Scientist: The target is a DUF4136 domain-containing protein from Bryocella elongata, possibly just one domain of it, and the binder is a 67-residue minibinder.

Target sequence: MWRLCLLVLLLPLCAQAHAQAACPWMTNGTAAKALGGDVTVIVRVSGGAGTCDFLRDAGKGSEGRTPEESDRLMIQVSPLPPKECVTGEPVVGIGEDSLYCTSTFDGMQREIIRGRVRETYFVVILSSDTKGATSRTTARANLEQAAEQIAGNLF

Starting binder: DDEIVYFQRGDDVLTVQYDPAGPSFRQNARNPDLFRDLERRLRRARSLEEFLRILDDFYRDFLRRRR

Where do they meet?

Colleague: The binder's first strand pairs with the target strand running from Val39 to Ser46, while its second helix lies near the target's Ile42, Leu55 and Pro67. All structures and binding changes here are computational predictions, not observations.

Scientist: One variant puts valine in place of the binder's Glu3, a loop residue grazing target Arg44, Val45 and Ser46, and alanine in place of Gln8, which hydrogen-bonds to target Asn28 from the first strand. Is it predicted to be stickier?

Colleague: No, about equally sticky, so the starting design stays. Val3 only brushes the target. Ala8 loses the Asn28 bond but keeps its backbone pairing with target Val41, which suggests the side-chain bond is dispensable.

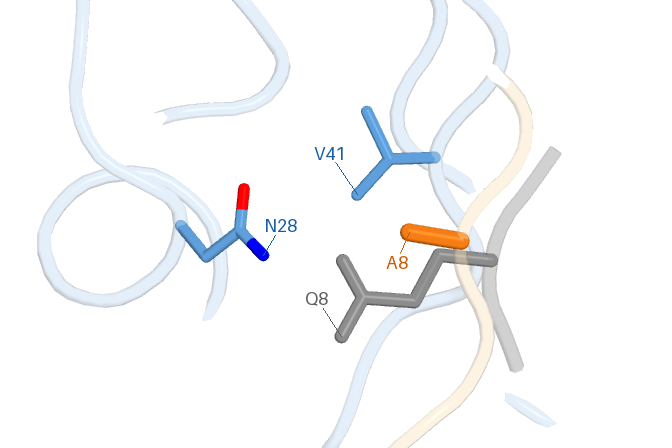
Alanine in place of binder Gln8 beside target Asn28 and Val41, with the old side chain gray, the new one orange and target residues blue. Dashes in these pictures mark polar contacts in a single prediction; the discussion ignores those that don't recur across predictions.

Scientist: Now combine valine in place of Glu3 with phenylalanine in place of Tyr59, which rests on target Ile42 and Pro67 from the second helix. True or false: predicted binding is less tight than at the start.

Colleague: False; it is predicted to bind far more tightly and becomes the best design so far. Phe59 keeps only the Ile42 contact. Dropping a hydroxyl may suit that greasy surface, but neither mutation is tested alone, and the contacts don't explain such a gain.

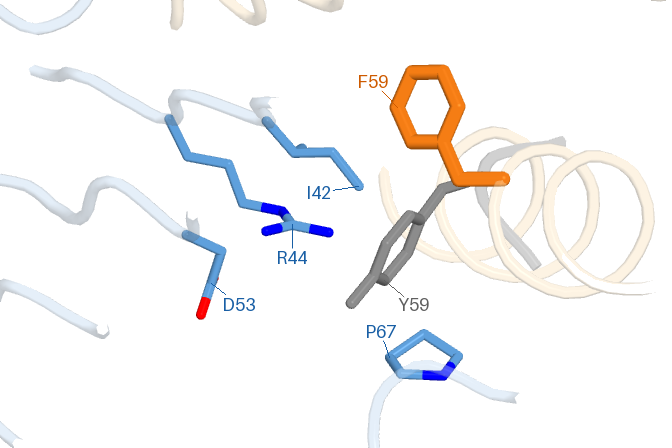
Phenylalanine in place of binder Tyr59, with target Ile42, Arg44, Asp53 and Pro67.

Scientist: Building on that, take isoleucine in place of Tyr6, which covers target Ala21, Ala22 and Val43, and glutamine in place of Arg26, a third-strand residue with no steady target contact. Does predicted binding go up, down or stay flat?

Colleague: Down. Gln26 makes no lasting contact either. Ile6 keeps the backbone pairing, but its side chain reaches only Ala22, and the binder's Phe7 loses target Ile42. A short, branched side chain probably cannot cover what the ring does.

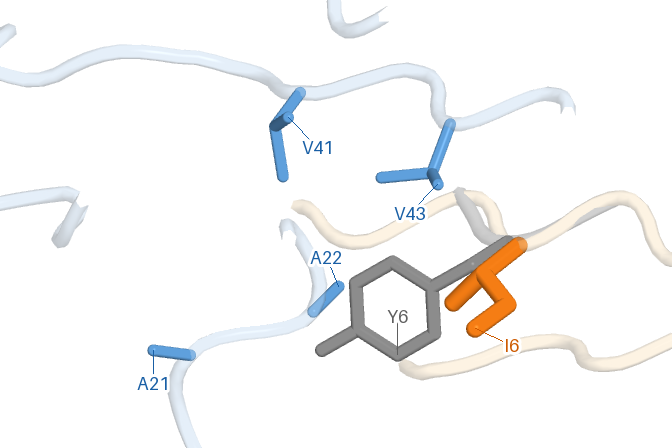
Isoleucine in place of binder Tyr6, with target Ala21, Ala22, Val41 and Val43.

Scientist: In the second helix, consider methionine in place of Phe59, on target Ile42, and tyrosine in place of Arg64, which skims target Gly64, Arg65 and Thr66. Stickier in the model?

Colleague: No, less sticky, even though Met59 still touches Ile42 and Tyr64 settles against Arg65 and Thr66. Flexible methionine may fill the space less well than a rigid ring, though either mutation could be responsible.

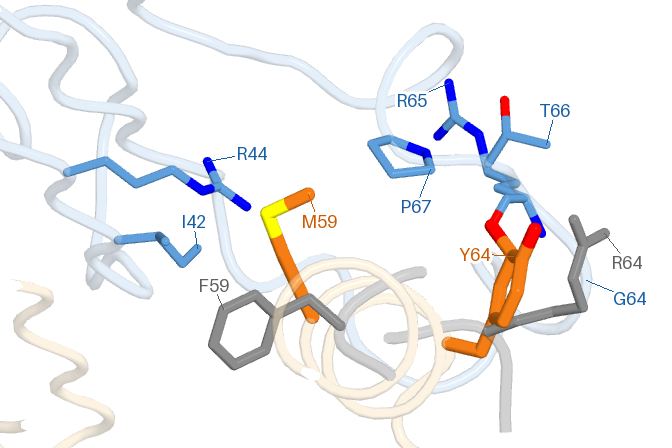
Tyrosine in place of binder Arg64 and methionine in place of Phe59, near target Ile42, Arg65 and Thr66.

Scientist: Try threonine in place of Ile4, whose backbone pairs with target Val45, and glutamine in place of Phe7, which lies across target Thr40 and Ile42. True or false: expected binding is weaker than for the best design so far.

Colleague: True, far weaker, and the model cannot place the binder reliably. There are no contacts to interpret, but polar glutamine seems a poor cover for hydrophobic Ile42.

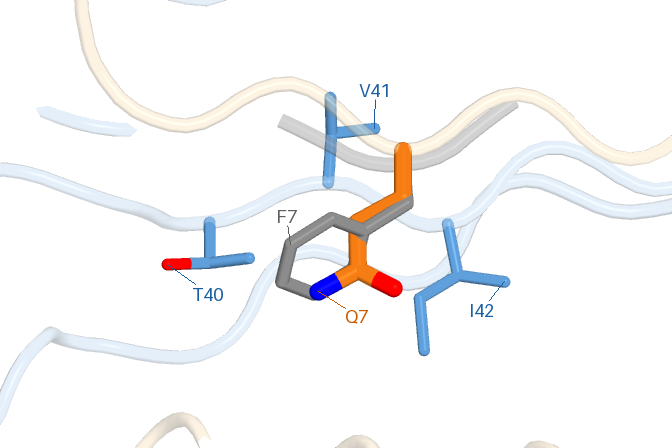
Glutamine in place of binder Phe7, with target Thr40, Val41 and Ile42.

Scientist: What about valine in place of that same Phe7, with arginine in place of Asp56, a helix residue salt-bridged to target Arg44? Is the prediction up, down or flat?

Colleague: Far down, with no trustworthy bound structure. Valine may be too small to cover Ile42, and Arg56 would bring a positive charge toward another arginine. Either could do the damage.

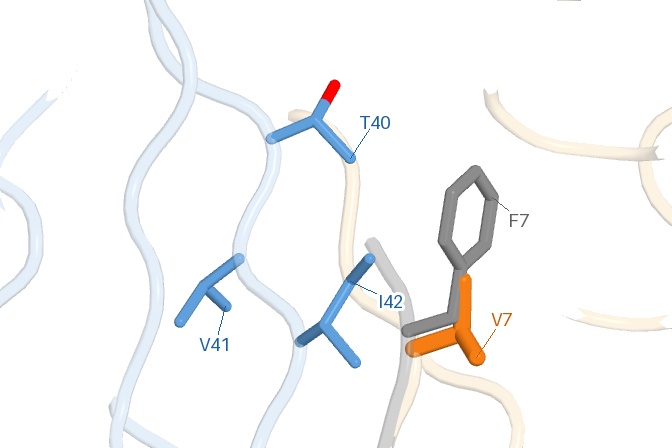
Valine in place of binder Phe7, with target Thr40, Val41 and Ile42.

Scientist: Take methionine in place of Phe59, over target Ile42, and tyrosine in place of the binder's terminal Arg67, which leans on target Ala58. Is that predicted to be stickier?

Colleague: No, less sticky. Met59 holds Ile42, but Tyr67 finds no steady partner, and the binder's Arg9 loses target Thr40. Both methionine variants fall short, hinting that position 59 prefers phenylalanine.

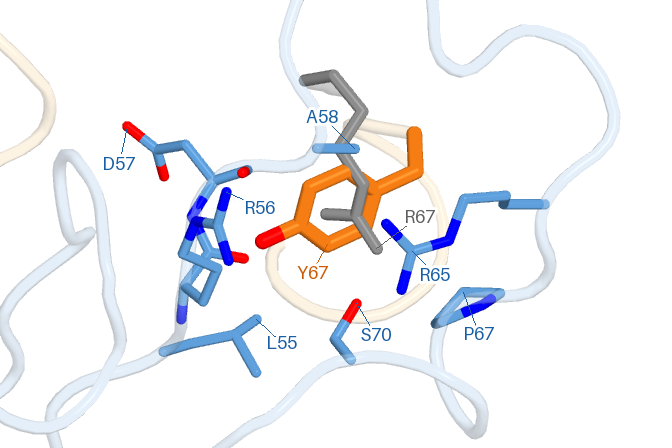
Tyrosine in place of binder Arg67 near target Asp57 and Ala58, with the old binder laid onto the new pose.

Scientist: Suppose we have alanine in place of Phe7 and tyrosine back in place of Phe59, changing two residues that touch target Ile42. True or false: modelled binding is less tight.

Colleague: True, much less, and the binder's position becomes uncertain. Alanine would leave Ile42 largely uncovered on the strand side, while Tyr59 undoes part of the earlier improved pair.

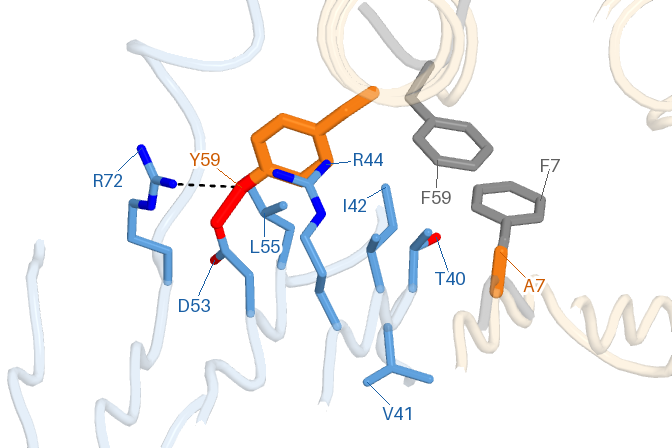
Tyrosine in place of binder Phe59 and alanine in place of Phe7, near target Thr40, Ile42 and Leu55.

Scientist: Next is threonine in place of Ile4, paired with target Val45, and tyrosine in place of Leu63, which touches target Thr40 and Pro67 from the second helix. Up, down or flat in the prediction?

Colleague: Up, and this is now the best design so far. Thr4 keeps the backbone pairing. Tyr63 spreads over target Thr40, Leu55, Thr66, Pro67 and Ser70, and hydrogen-bonds to Ser70 and the Arg56 backbone. The binder's Arg60 and Arg64 also gain contacts with target Pro67 and Gly64, respectively. A ring with a polar tip plausibly suits this mixed surface, though its share isn't isolated. Since Thr4 is tolerated here, glutamine at position 7 looks the likelier cause of that earlier drop.

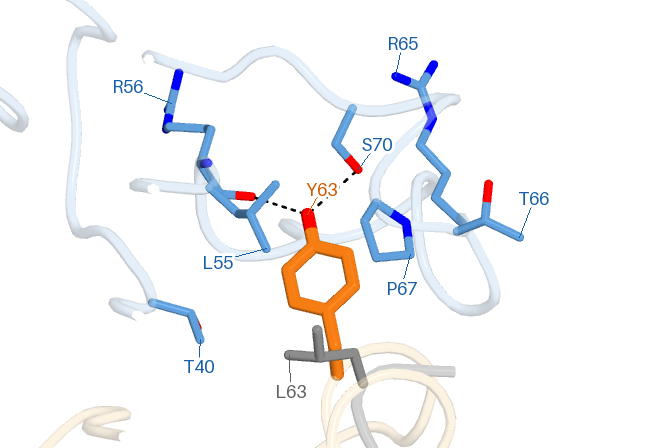
Tyrosine in place of binder Leu63, with target Thr40, Leu55, Arg56, Thr66, Pro67 and Ser70.

Scientist: From there, put lysine in place of that Tyr63 and histidine in place of Arg60, which touches target Pro67 and forms a salt bridge with Glu68. Stickier, by prediction?

Colleague: No, less sticky. His60 has no stable contact. Lys63 retains target Leu55 and Pro67 but loses the hydrogen bonds and sits near the like charge of target Arg72. The binder's Arg64 also releases target Gly64. Lost contacts and repulsion probably both contribute.

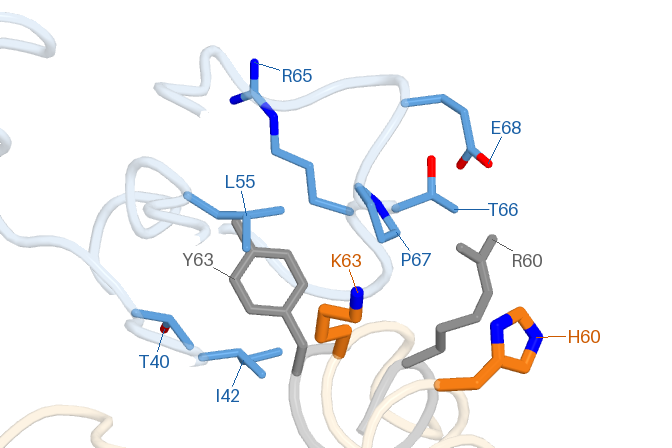
Lysine in place of binder Tyr63 and histidine in place of Arg60, near target Leu55, Pro67 and Glu68.

Scientist: In the end loops, take glycine in place of Asp2, which has a backbone hydrogen bond with target Ser46, and histidine in place of Arg66, which grazes target Glu63. True or false: computed binding is weaker.

Colleague: True. Gly2 keeps its bond, but His66 makes no steady contact, and the binder's Arg64 loses its backbone bond to target Gly64. The binder's tail may be less well anchored.

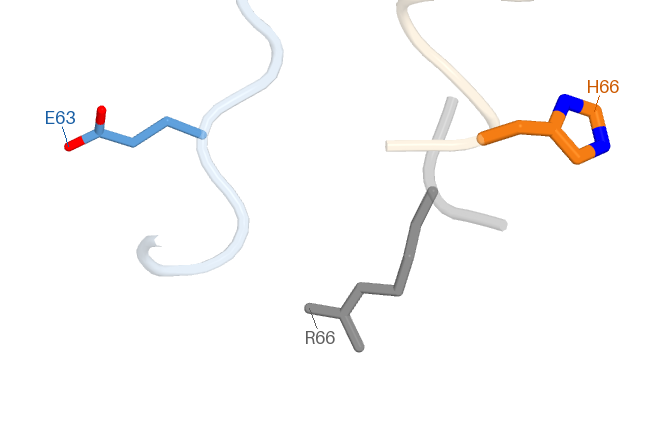
Histidine in place of binder Arg66, with target Glu63.

Scientist: How about leucine in place of Thr4, paired with target Val45, and phenylalanine in place of Tyr6, against target Ala22 and Val43? Is predicted binding up, down or flat?

Colleague: Flat, so neither is kept. Leu4 adds a side-chain contact with Val45, and Phe6 preserves the tyrosine's contacts. The ring at position 6 seems to matter more than its hydroxyl.

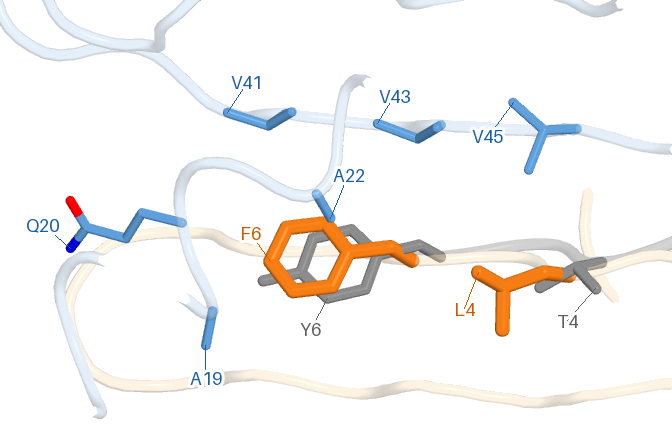
Phenylalanine in place of binder Tyr6 and leucine in place of Thr4, near target Ala22, Val43 and Val45.

Scientist: Consider alanine in place of Val5, which rests against target Arg44, and valine in place of Phe7, over target Thr40 and Ile42. Is this one expected to be stickier?

Colleague: No, far less sticky, and no dependable binding arrangement emerges. Shrinking two side chains on the same face of the strand probably leaves too little to meet the target.

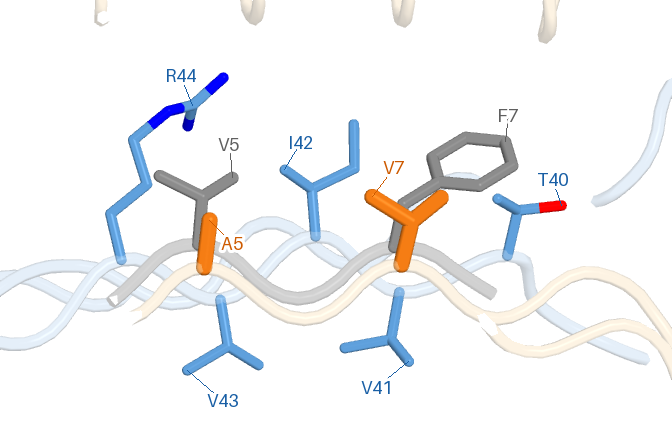
Valine in place of binder Phe7 and alanine in place of Val5, near target Thr40, Ile42 and Arg44.

Scientist: Then take valine in place of Phe7 with histidine in place of Val5, beside target Arg44. True or false: it is predicted to bind less tightly than the best design so far.

Colleague: True, by a wide margin, again without a credible placement. Val7 fares badly with each accompanying mutation, making it the common suspect, though position 5 may matter too.

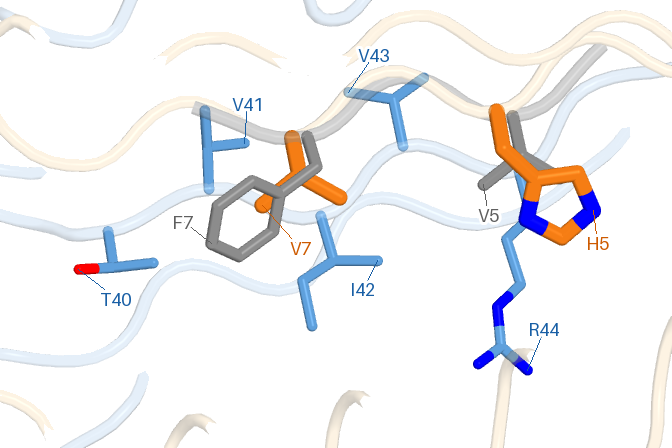
Valine in place of binder Phe7 and histidine in place of Val5, near target Thr40, Ile42 and Arg44.

Scientist: What of phenylalanine in place of Thr4, opposite target Val45, and arginine in place of Tyr6, on target Ala22 and Val43? Up, down or flat in the model?

Colleague: Sharply down. Phe4 reaches Val43, but Arg6 keeps only Ala22 and its backbone pairing. In the helix, Phe59 gains contacts, while Arg60 loses target Pro67 and Arg64 loses target Gly64. A charged side chain probably suits the nonpolar patch poorly, and bulky Phe4 may also shift the binder.

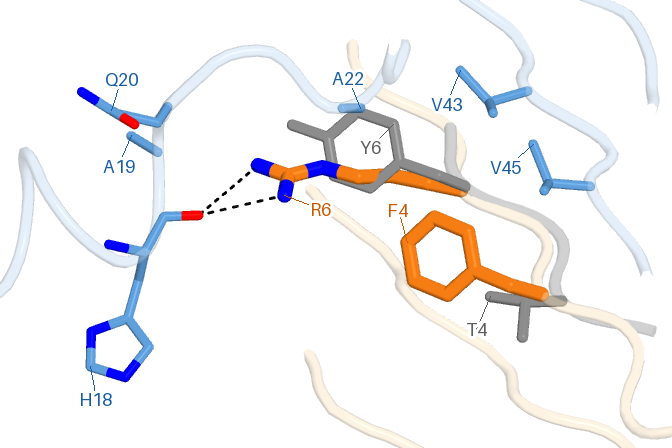
Arginine in place of binder Tyr6 and phenylalanine in place of Thr4, near target Ala22, Val43 and Val45.

Scientist: Now isoleucine in place of Phe7, over target Thr40 and Ile42, and proline in place of Arg66, which skims target Glu63. Does the model find it stickier?

Colleague: Yes, far stickier, making it the best design so far. Ile7 holds Ile42, and Pro66 nestles against Glu63. The binder's Val5, Tyr6 and Phe59 gain target Ile42, Val41 and Thr40, respectively. Isoleucine may supply hydrophobic reach that valine lacks while letting the strand sit closer than phenylalanine does. Proline may stiffen the tail, and the two effects can't be separated.

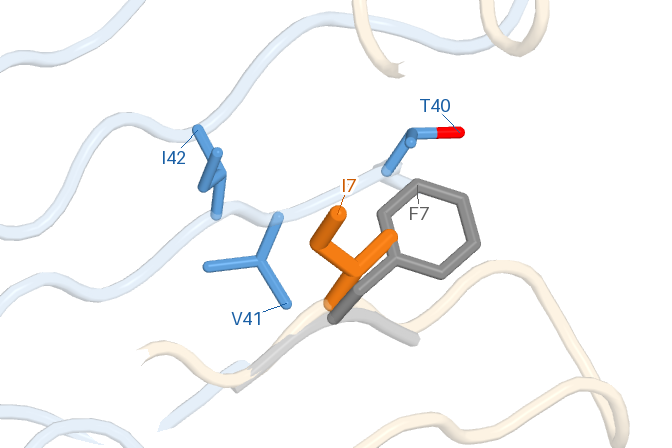
Isoleucine in place of binder Phe7, with target Thr40, Val41 and Ile42.

Scientist: On that design, try glutamate in place of Asp1, which brushes target Ser46, and threonine in place of Gly22, a loop residue without a steady target contact. True or false: predicted binding is less tight.

Colleague: False; predicted binding is roughly equal, and neither is carried forward. Glu1 touches target Gly47 and hydrogen-bonds to its backbone, the binder's Tyr6 picks up target Gln20, and Thr22 stays unengaged. Contacts at a mobile chain end may be worth little.

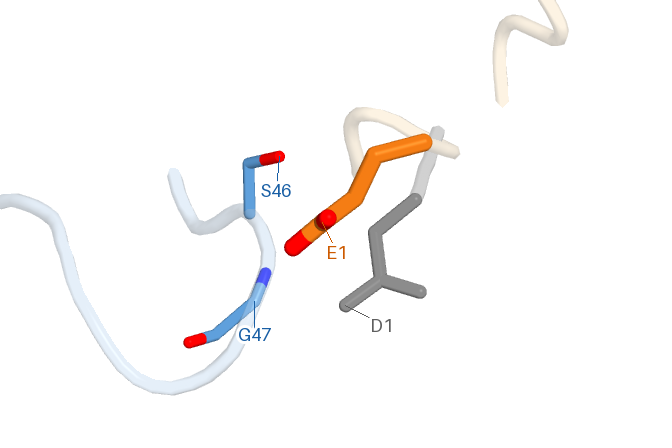
Glutamate in place of binder Asp1, with target Ser46 and Gly47.

Scientist: Take valine in place of Tyr6, now spanning target Ala21, Ala22, Val41 and Val43, and threonine in place of Leu55, a helix residue with no lasting target contact. Is expected binding up, down or flat?

Colleague: Far down. Thr55 gains a hydrogen bond to target Arg44, but Val6's side chain reaches only Ala22, and the binder's Phe59 loses target Val41. This again points to needing a ring at position 6, although replacing Leu55 could also disturb the binder's own packing.

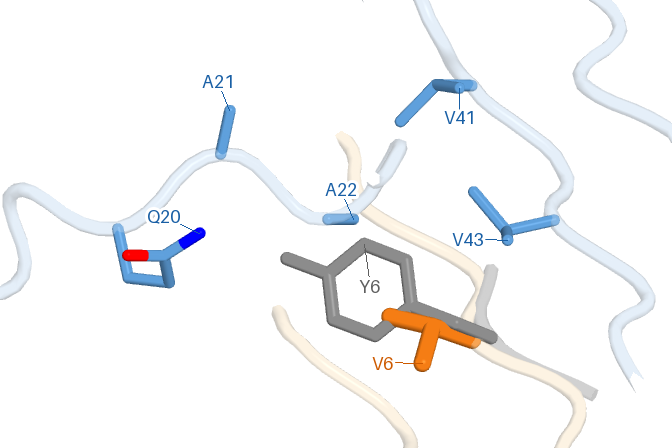
Valine in place of binder Tyr6, with target Ala21, Ala22, Val41 and Val43.

Scientist: Which design comes out best overall?

Colleague: The one carrying Val3, Thr4, Ile7, Phe59, Tyr63 and Pro66. It has a confidently modelled interface and is predicted to bind far more tightly than the starting design.

Final binder: DDVTVYIQRGDDVLTVQYDPAGPSFRQNARNPDLFRDLERRLRRARSLEEFLRILDDFFRDFYRRPR

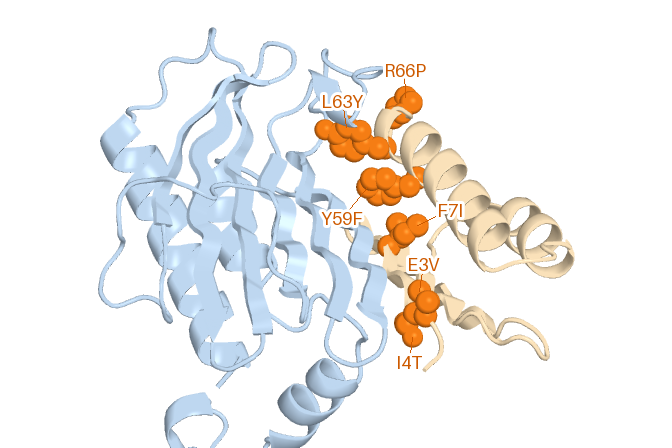
The final complex, with the target pale blue, the binder pale orange and side chains that differ from the start as orange spheres.

Scientist: So what does this target want from a binder?

Colleague: The predictions favor a strand whose positions 4, 6 and 8 pair with the backbone of target Val45, Val43 and Val41. Position 6 does best with an aromatic ring over the alanine and valine patch. Target Ile42 is best surrounded by hydrophobic side chains: the binder's Val5, Ile7 and Phe59.

Along the helix, they favor Tyr63 for both packing and hydrogen bonds, Asp56 opposite target Arg44, and Arg60 opposite target Glu68. In the tail, Arg64 holds target Gly64 and Pro66 rests against target Glu63.

They argue against alanine, valine or glutamine at position 7, branched or charged residues at 6, methionine at 59, and positive charge at 56 or 63. Since mutations come in pairs, each single-position preference remains an inference.